Mutating a minibinder against a DUF4406 domain-containing protein

The site on this DUF4406 domain-containing protein, from a Clostridiales bacterium, posed a problem of mixed chemistry. Its largely helical surface set greasy side chains among glutamines and arginines, so a binder had to cover the former without stranding the polar groups of the latter. All structures and binding outcomes described here came from computation, and none was measured.

Target sequence: MNADNLIVKLKQIQLGILPAESITEDVDPLIELLELLTIERISVPPAGENSVFIAGDISGHMDVLLRRNLDAENLLKRHGHKVLNPLTIIPEKTGWQPAMRICLQALIKNCSSIALYPDWNKSRDAQVQFLLASQLGYNVIRL

Starting binder, 63 residues: MARRRFRPSTPEERARNKALFKRWMELLDEGKFDSEENEEVTEALINANPADVLENFYEYFFQ

The predicted pose of the binder on its target:
Amino acid sequence: MNADNLIVKLKQIQLGILPAESITEDVDPLIELLELLTIERISVPPAGENSVFIAGDISGHMDVLLRRNLDAENLLKRHGHKVLNPLTIIPEKTGWQPAMRICLQALIKNCSSIALYPDWNKSRDAQVQFLLASQLGYNVIRL
Amino acid sequence: MARRRFRPSTPEERARNKALFKRWMELLDEGKFDSEENEEVTEALINANPADVLENFYEYFFQ
């Protein structure tokens, strides 16, 4: 069992999207660990970060993409948001699927909101990011 | 407040949502992400049971 899969399912349960019994087959060892923590009266904390994820292309004309995301980050910070810019966390020479996995992991682990450009639905990558955020019940910010 | 936003899917619904997710990924891989079919499939996935859709995200991206 991949721990990232369990984290996604646990976040869904914490957010009230899934019932706890929906993961029993795939997560018995993790559920057992969580039960041990509660025996000691230690609760699993709520999903932690409230950063805003900037949706968009993760490959292409990087100079243009980096400048656009920097402008969006500055705008969001001026309005009091903590921001996650996914272009800053992708290693060099990373294929699309592993790069997307890295971005989606950060979306799940560090964010509670997603920011969308006006043309987000013309971006393959933004559509993937948005579908996941939508299924997790994230707040949507329009840029 | 209710503990669930969606009832558990039937096996038929789960299979249907899995097929929608596979079709959605095919459309994206073919560059058809700006097509009427992609819009329809995406809307269906947005409105589908989140447990089904997120299980498919796991299988495709996190396996």

In the starting model, the binder's first helix laid Trp24 and Leu28 against the target stretch from Arg124 to Leu131. The following loop met target Lys122, and the second helix reached target Gln135. The third helix placed Phe57, Phe61 and Phe62 around target Leu104. This design served as the first lead, and each trial was built on and compared with the current lead.

Trial 1 introduced A48G and F62M, and predicted affinity fell. In the binder's third helix, Phe62 had rested against target Arg101, Leu104, Gln105 and Ile108, whereas methionine kept only Leu104 and Gln105. Binder Ala48, in a loop, had only grazed target Gln135, and glycine made no lasting contact. Losing the broad ring was a plausible cause, although glycine might also have loosened the loop. Neither mutation was kept.

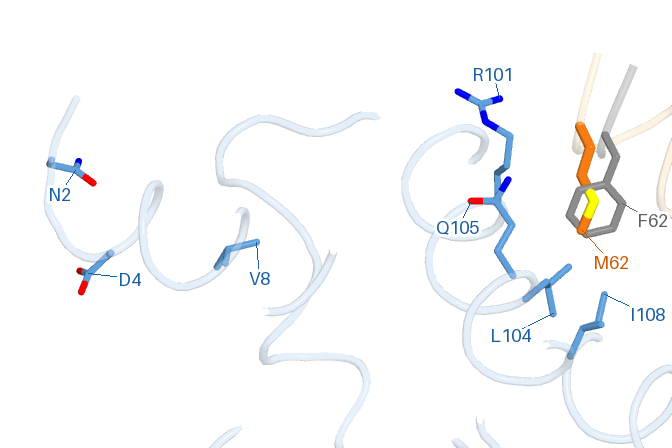
F62M near target Arg101, Leu104, Gln105 and Ile108, with the old side chain gray, the new one orange and target residues blue. Here and below, any dashes link polar atoms that lie close in one sampled model; a bond that most other predictions lack is treated as absent in the text.

For the I46L variant in trial 2, the computed strength of binding grew. Ile46, in the binder's second helix, had hydrogen-bonded through its backbone to target Gln135. Leucine kept that bond and added packing against target Leu131, although binder Val53 lost its own contact there. Moving the branch point farther from the backbone apparently let a side chain of the same size fit this hydrophobic surface better. The variant became the current lead.

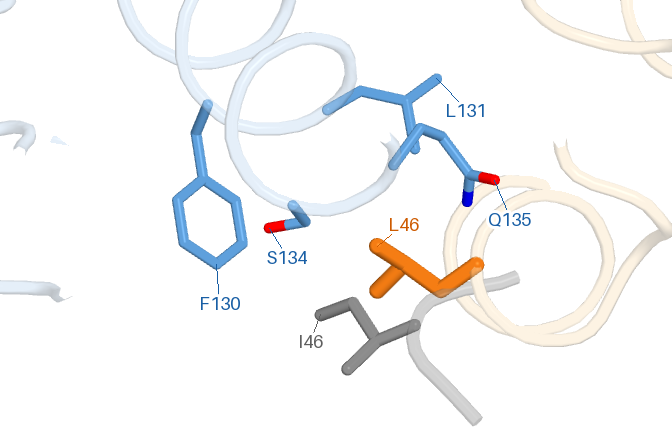
I46L with target Phe130, Leu131, Ser134 and Gln135.

Trial 3 set F6R and Y60R against the current lead, and predicted binding was judged better. In the binder's third helix, Tyr60 had leaned on target Gln97 and bonded to it through the backbone. Arginine retained the backbone bond and added a side-chain hydrogen bond, a natural pairing of a flexible donor with an amide. Binder Phe6, in the opening loop, had only brushed target Ile17, and Arg6 found no stable partner. The binder also shifted, returning its Val53 to target Leu131. The new bond may have helped, but its effect was not isolated. Both mutations were carried forward.

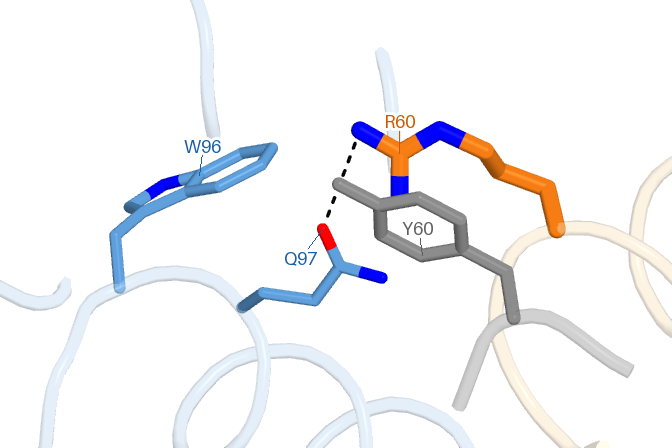
Y60R beside target Trp96 and Gln97.

Once F33M and F61T were in the sequence, in trial 4, predicted affinity was far lower. The binder's loop residue Phe33 had lain along target Lys122, Ser123 and Arg124. Its third-helix Phe61 had covered target Trp96, Met100, Leu104 and Val128. The variant could not be placed reliably, so its contacts were unknown. A small, polar threonine seemed a poor substitute on such a greasy patch, but either change could have contributed, and both were dropped.

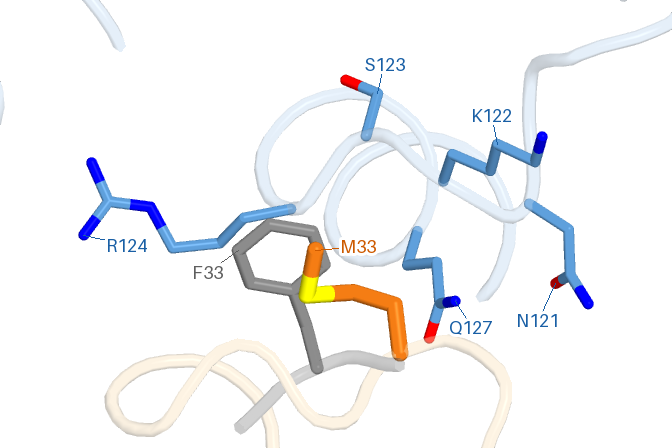
F33M with target Lys122, Ser123, Arg124 and Gln127.

With R4P and L28M in trial 5, modelled binding strength stayed about the same. In the binder's first helix, Leu28 had packed against target Arg124. Methionine did likewise and also reached target Gln127 as the binder repositioned. Pro4, replacing an unengaged loop arginine, just touched target Glu40. Methionine presumably covered the aliphatic part of Arg124 much as leucine had. The current lead was retained.

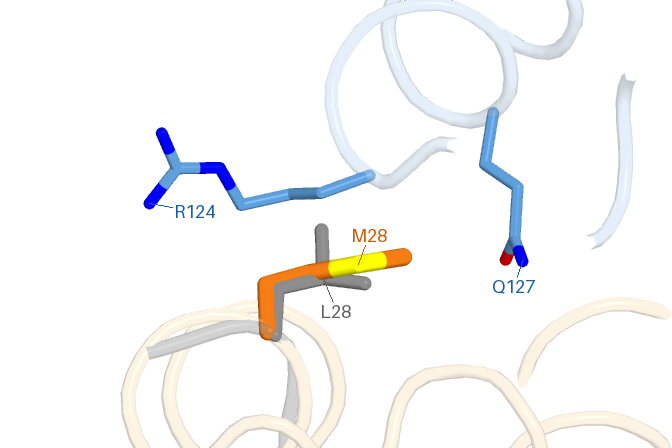
L28M near target Arg124 and Gln127, with the old binder laid onto the new pose.

Trial 6 compared R4Y, L28H, F33H and N49T with the current lead, and predicted binding was roughly equivalent. Binder His28 kept the packing on target Arg124 and added a hydrogen bond to target Gln127. Binder His33 also stayed on Arg124, but exchanged the phenylalanine's packing on target Lys122 and Ser123 for a hydrogen bond to the Lys122 backbone. The binder's loop positions 4 and 49 remained marginal, while a shift in pose added packing elsewhere. The new bonds brought no net gain, perhaps because polar groups must give up water to form them. None of these mutations was kept.

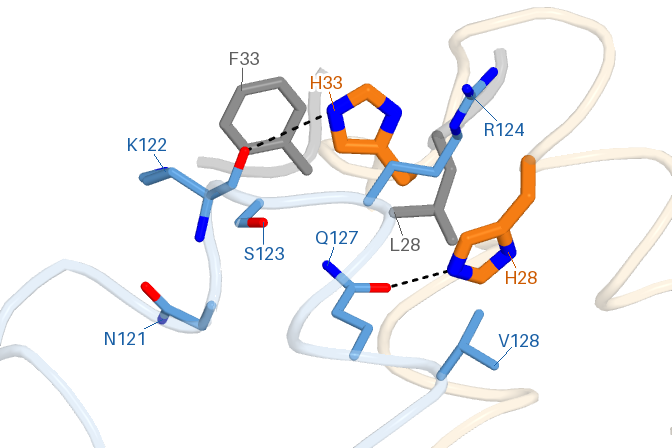
F33H and L28H with target Lys122, Ser123, Arg124 and Gln127.

Trial 7 brought in R4N, L45F, A48V and Y58H, and expected affinity dropped sharply. Of the binder residues replaced, only Leu45 in the second helix had been firmly engaged, packing on target Leu131 and bonding through its backbone to target Gln135. No dependable complex emerged. A rigid phenyl ring may have crowded the space beside Leu131, though the combined changes left the cause open. The variant was discarded.

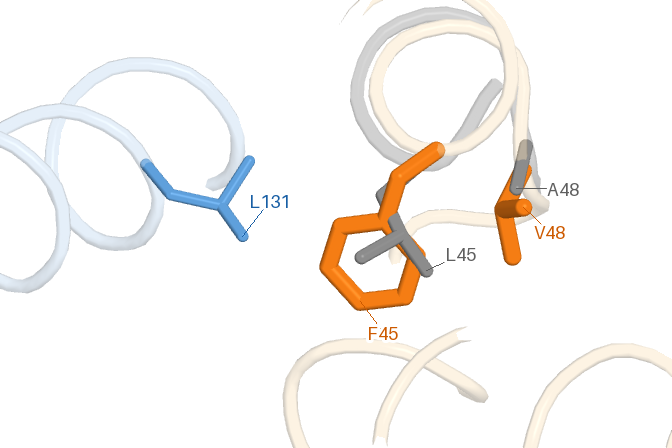
L45F and A48V with target Leu131.

For the trial 8 variant, carrying F33Q, N38F, V41I and E55Q, predicted binding strengthened. Asn38, in the binder's second helix, had made only glancing contact with target Gln127 in the current lead, and phenylalanine packed against it. Binder Gln33 gave up the old ring's contacts with target Ser123, Arg124 and Gln127, but stayed against target Lys122 and hydrogen-bonded to its backbone. Binder positions 41 and 55 had no steady target contact before or after. As the pose moved, binder Leu28 gained target Gln127, Leu54 gained target Gln12, and Tyr58 gained target Asn5. An amide can lie against an aromatic face, so Phe38 was a reasonable contributor, but the gain belonged to the set. All four mutations entered the current lead.

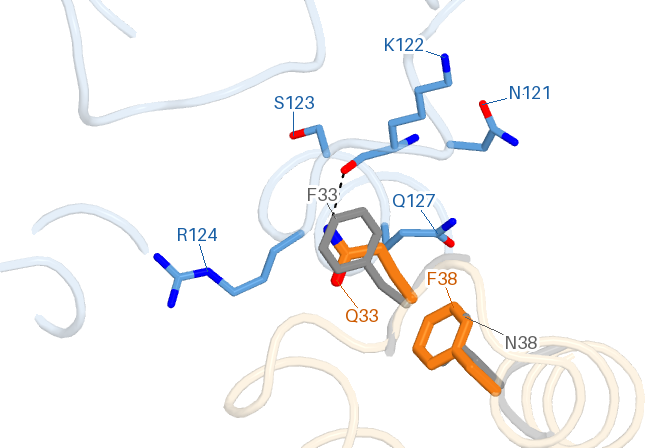
F33Q and N38F with target Lys122, Arg124 and Gln127.

In trial 9, R4S, W24V, Q33W and F61D were tested together, and computed binding was judged far worse. The binder's Trp24 had spanned target Gln127, Val128 and Leu131, which valine was probably too short to do. Aspartate put a charge where binder Phe61 had met hydrophobic side chains, and tryptophan replaced the hydrogen-bonding amide of binder Gln33. Binder Arg4 had been peripheral. With no trustworthy pose, these likely costs could not be separated, and the mutations were dropped.

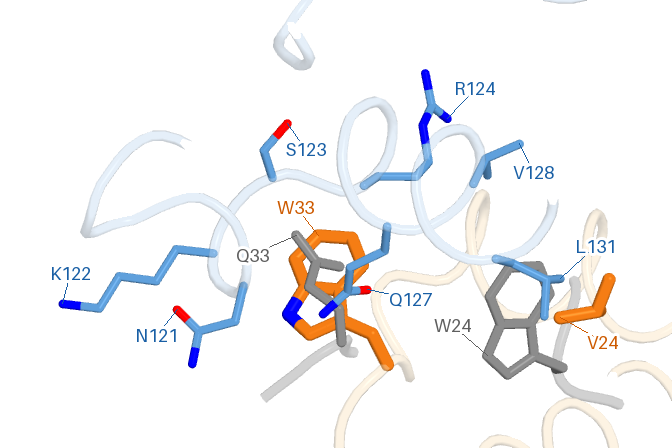
Q33W and W24V with target Lys122, Gln127, Val128 and Leu131.

With F57L in the sequence, in trial 10, predicted affinity was essentially unchanged. Phe57, in the binder's third helix, had touched target Leu104, Val128, Leu131 and Leu132, and leucine held only the last two. The binder shifted and its Phe21 settled against Leu131, while its Leu45, Leu54 and Tyr58 lost contacts. The recruited ring may have offset the smaller side chain. The current lead stayed in place.

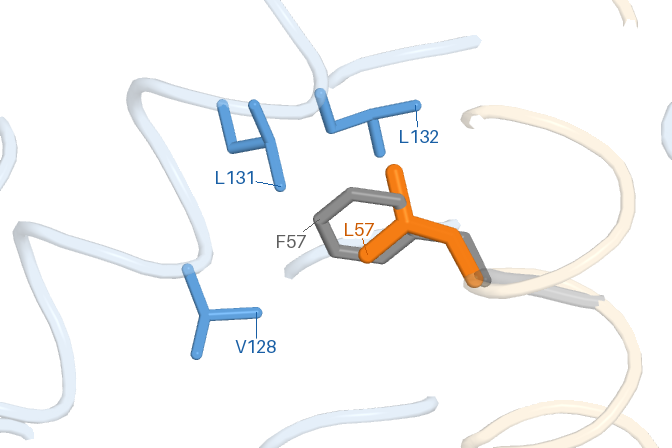
F57L with target Val128, Leu131 and Leu132, the old binder laid onto the new pose.

For F57M in trial 11, modelled binding strength held about level. Methionine kept the ring's contacts with target Val128, Leu131 and Leu132 but missed target Leu104. Binder Phe21 again packed on Leu131, while binder Leu46 left it. Together with the leucine result, this suggested that position 57 could manage with a non-aromatic hydrophobic side chain. The mutation was not adopted.

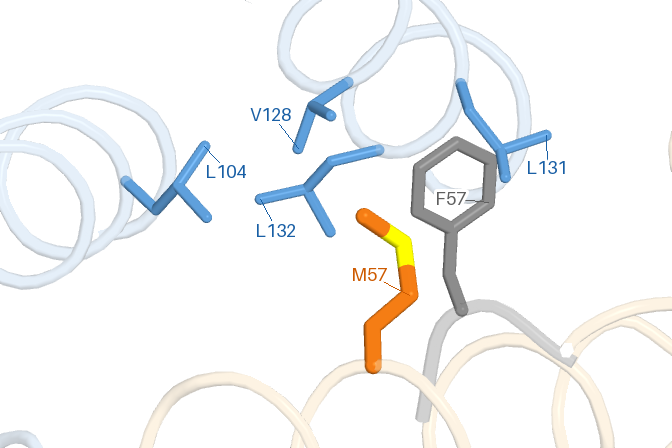
F57M among target Leu104, Val128, Leu131 and Leu132.

Trial 12 weighed F21K, L28F, A51V and L54I against the current lead, and predicted binding was much worse. Binder Leu54 had sat in the third helix against target Gln12, Gln135 and Leu136, and binder Leu28 against target Arg124 and Gln127. Binder Phe21 had only skimmed the target, and Ala51 had no lasting contact. The variant's placement was too uncertain to interpret. Two beta-branched residues might have strained the third helix, or lysine might have disturbed the binder's own packing. The set was rejected.

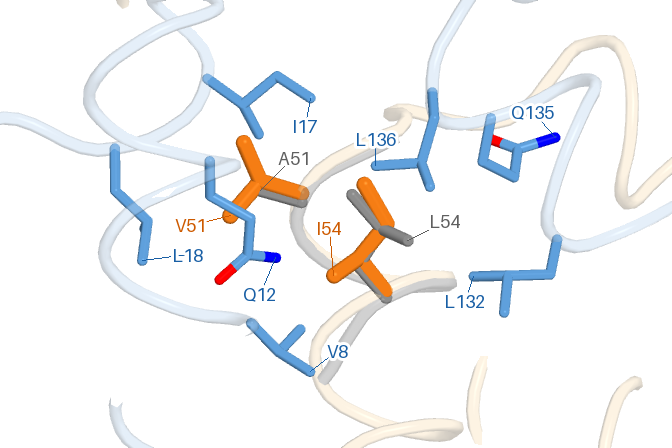
L54I and A51V near target Gln12, Gln135 and Leu136, with the variant laid onto the earlier design's pose.

Once F38R was introduced in trial 13, expected affinity was lower. Like the phenylalanine, the binder's new arginine packed on target Gln127, and it added a hydrogen bond, so the contacts alone did not explain the loss. The cost of desolvating and ordering a long, charged side chain may have outweighed that bond. Phe38 was retained.

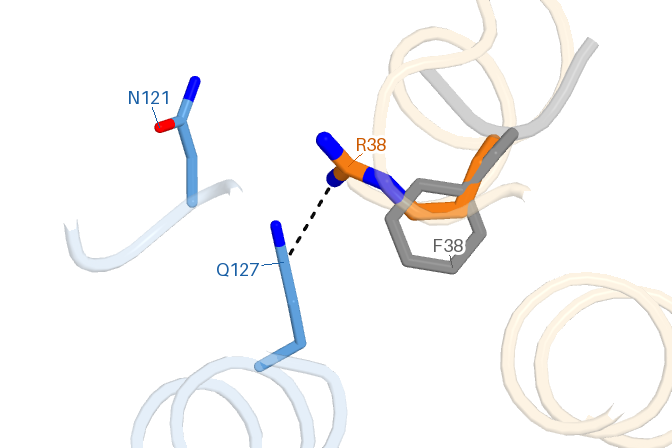
F38R beside target Asn121 and Gln127.

For F57L with Q63R in trial 14, predicted binding strength persisted at about the same level. Binder Leu57 again kept target Leu131 and Leu132 while losing Leu104 and Val128. In the shifted pose, binder Phe21 gained Leu131, and binder Leu45, Leu46 and Leu54 lost contacts. Neither glutamine nor arginine at the binder's last position engaged the target steadily. The result resembled F57L alone, and the current lead was unchanged.

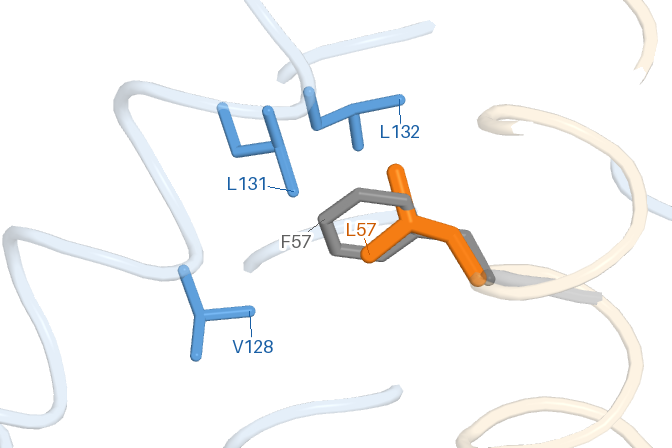
F57L near target Val128, Leu131 and Leu132, with the old binder laid onto the new pose.

Trial 15 compared Q63I with the current lead, and computed binding was judged about equal. Isoleucine at the binder's previously unengaged terminus just grazed target Arg101, while binder Leu54 and Tyr58 lost target Gln12 and Asn5, respectively. The terminus seemed too peripheral for added hydrophobicity to help, and Gln63 stayed.

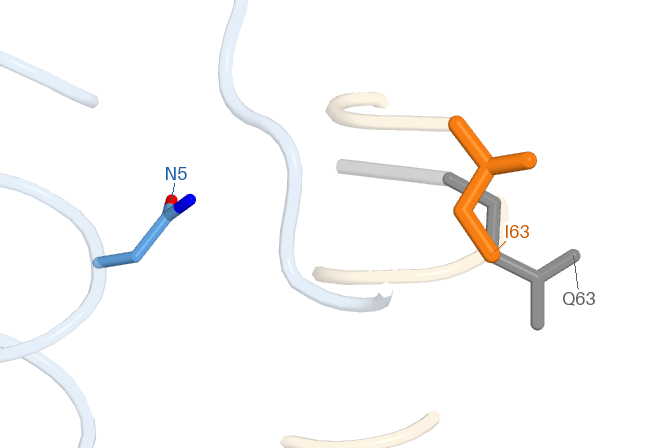
Q63I with target Asn5.

With Y58Q in place in trial 16, predicted affinity hardly moved. Tyr58, in the binder's third helix, had rested on target Asn5, and glutamine made no sustained contact. That interaction had come and gone in other models and appeared to be worth little. The mutation was not carried forward.

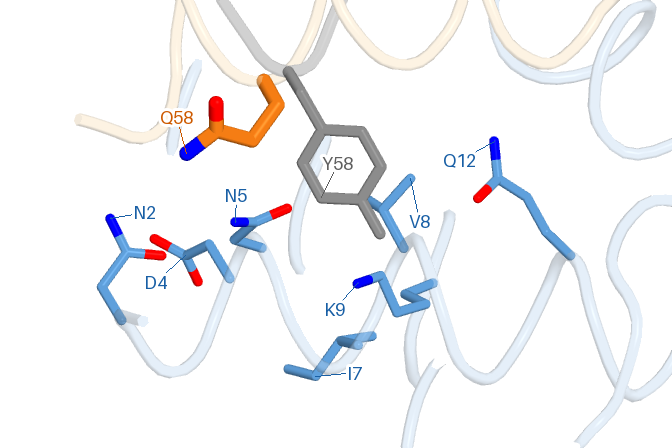
Y58Q near target Asp4, Asn5, Val8 and Gln12.

For F61H in trial 17, the modelled strength of binding shrank greatly. The binder's histidine kept target Trp96 and Leu104 and made a backbone hydrogen bond to target Arg101, but lost the phenylalanine's contacts with target Met100 and Val128. A smaller, more polar ring probably filled this nonpolar patch poorly. This single mutation showed the position's sensitivity and fitted the earlier losses in variants containing F61T and F61D. Phe61 remained.

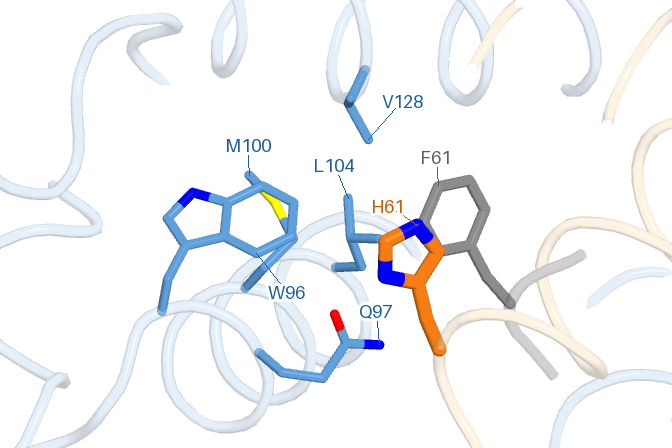
F61H among target Trp96, Met100, Leu104 and Val128.

Trial 18 set L28E and F38M against the current lead, and predicted binding was far worse. Binder Glu28 still packed on target Arg124 and Gln127, but binder Met38 barely reached Gln127, where the ring had rested. Binder Asp29 gained a salt bridge to Arg124, while binder Gln33 lost its bond to the target Lys122 backbone. Partly burying a carboxylate or removing the ring could each have been costly, and the salt bridge evidently did not compensate. Neither mutation was kept.

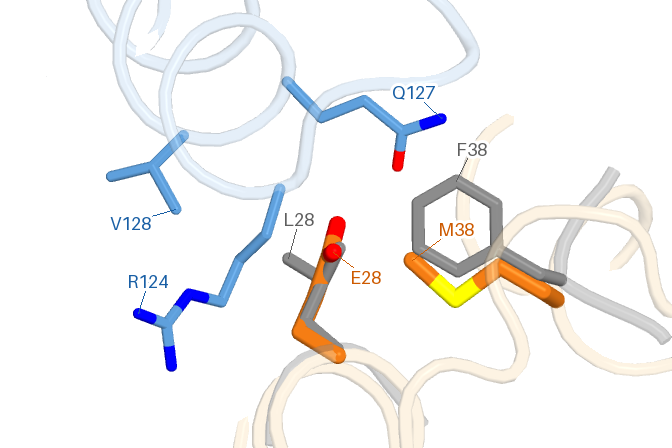
L28E and F38M with target Arg124, Gln127 and Val128.

The best design overall was the one from trial 8, carrying F6R, F33Q, N38F, V41I, I46L, E55Q and Y60R. It was predicted to bind far better than the starting design, and its interface was modelled with confidence.

Final binder: MARRRRRPSTPEERARNKALFKRWMELLDEGKQDSEEFEEITEALLNANPADVLQNFYERFFQ

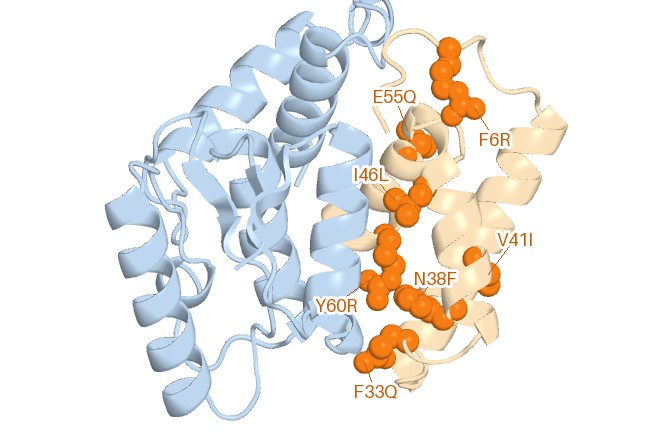
The final complex, with the target pale blue, the binder pale orange and side chains that differ from the start as orange spheres.

Overall, the predictions favored broad hydrophobic coverage of the target from Trp96 to Leu136. The clearest preference was for phenylalanine at binder position 61, against target Trp96, Met100, Leu104 and Val128. Binder Phe62, Trp24, Leu45 and Leu54 also carried the interface, although they were replaced only in combination with other mutations. Around target Leu131, leucine was preferred to isoleucine at binder position 46, and position 57 accepted phenylalanine, leucine or methionine.

Along the target's polar edge, the predictions favored Phe38 on target Gln127 and an uncharged residue at binder position 28 against target Arg124. Hydrogen bonds from binder Gln33 to the target Lys122 backbone and from binder Arg60 to target Gln97 accompanied gains, without being tested alone. Binder positions 4, 58 and 63 appeared to offer little. The changes to avoid, on these predictions, were smaller polar or charged residues at position 61, arginine at 38, and glutamate at 28 paired with methionine at 38. An extra hydrogen bond or salt bridge was no guarantee of better predicted binding when it came at the price of a nonpolar ring.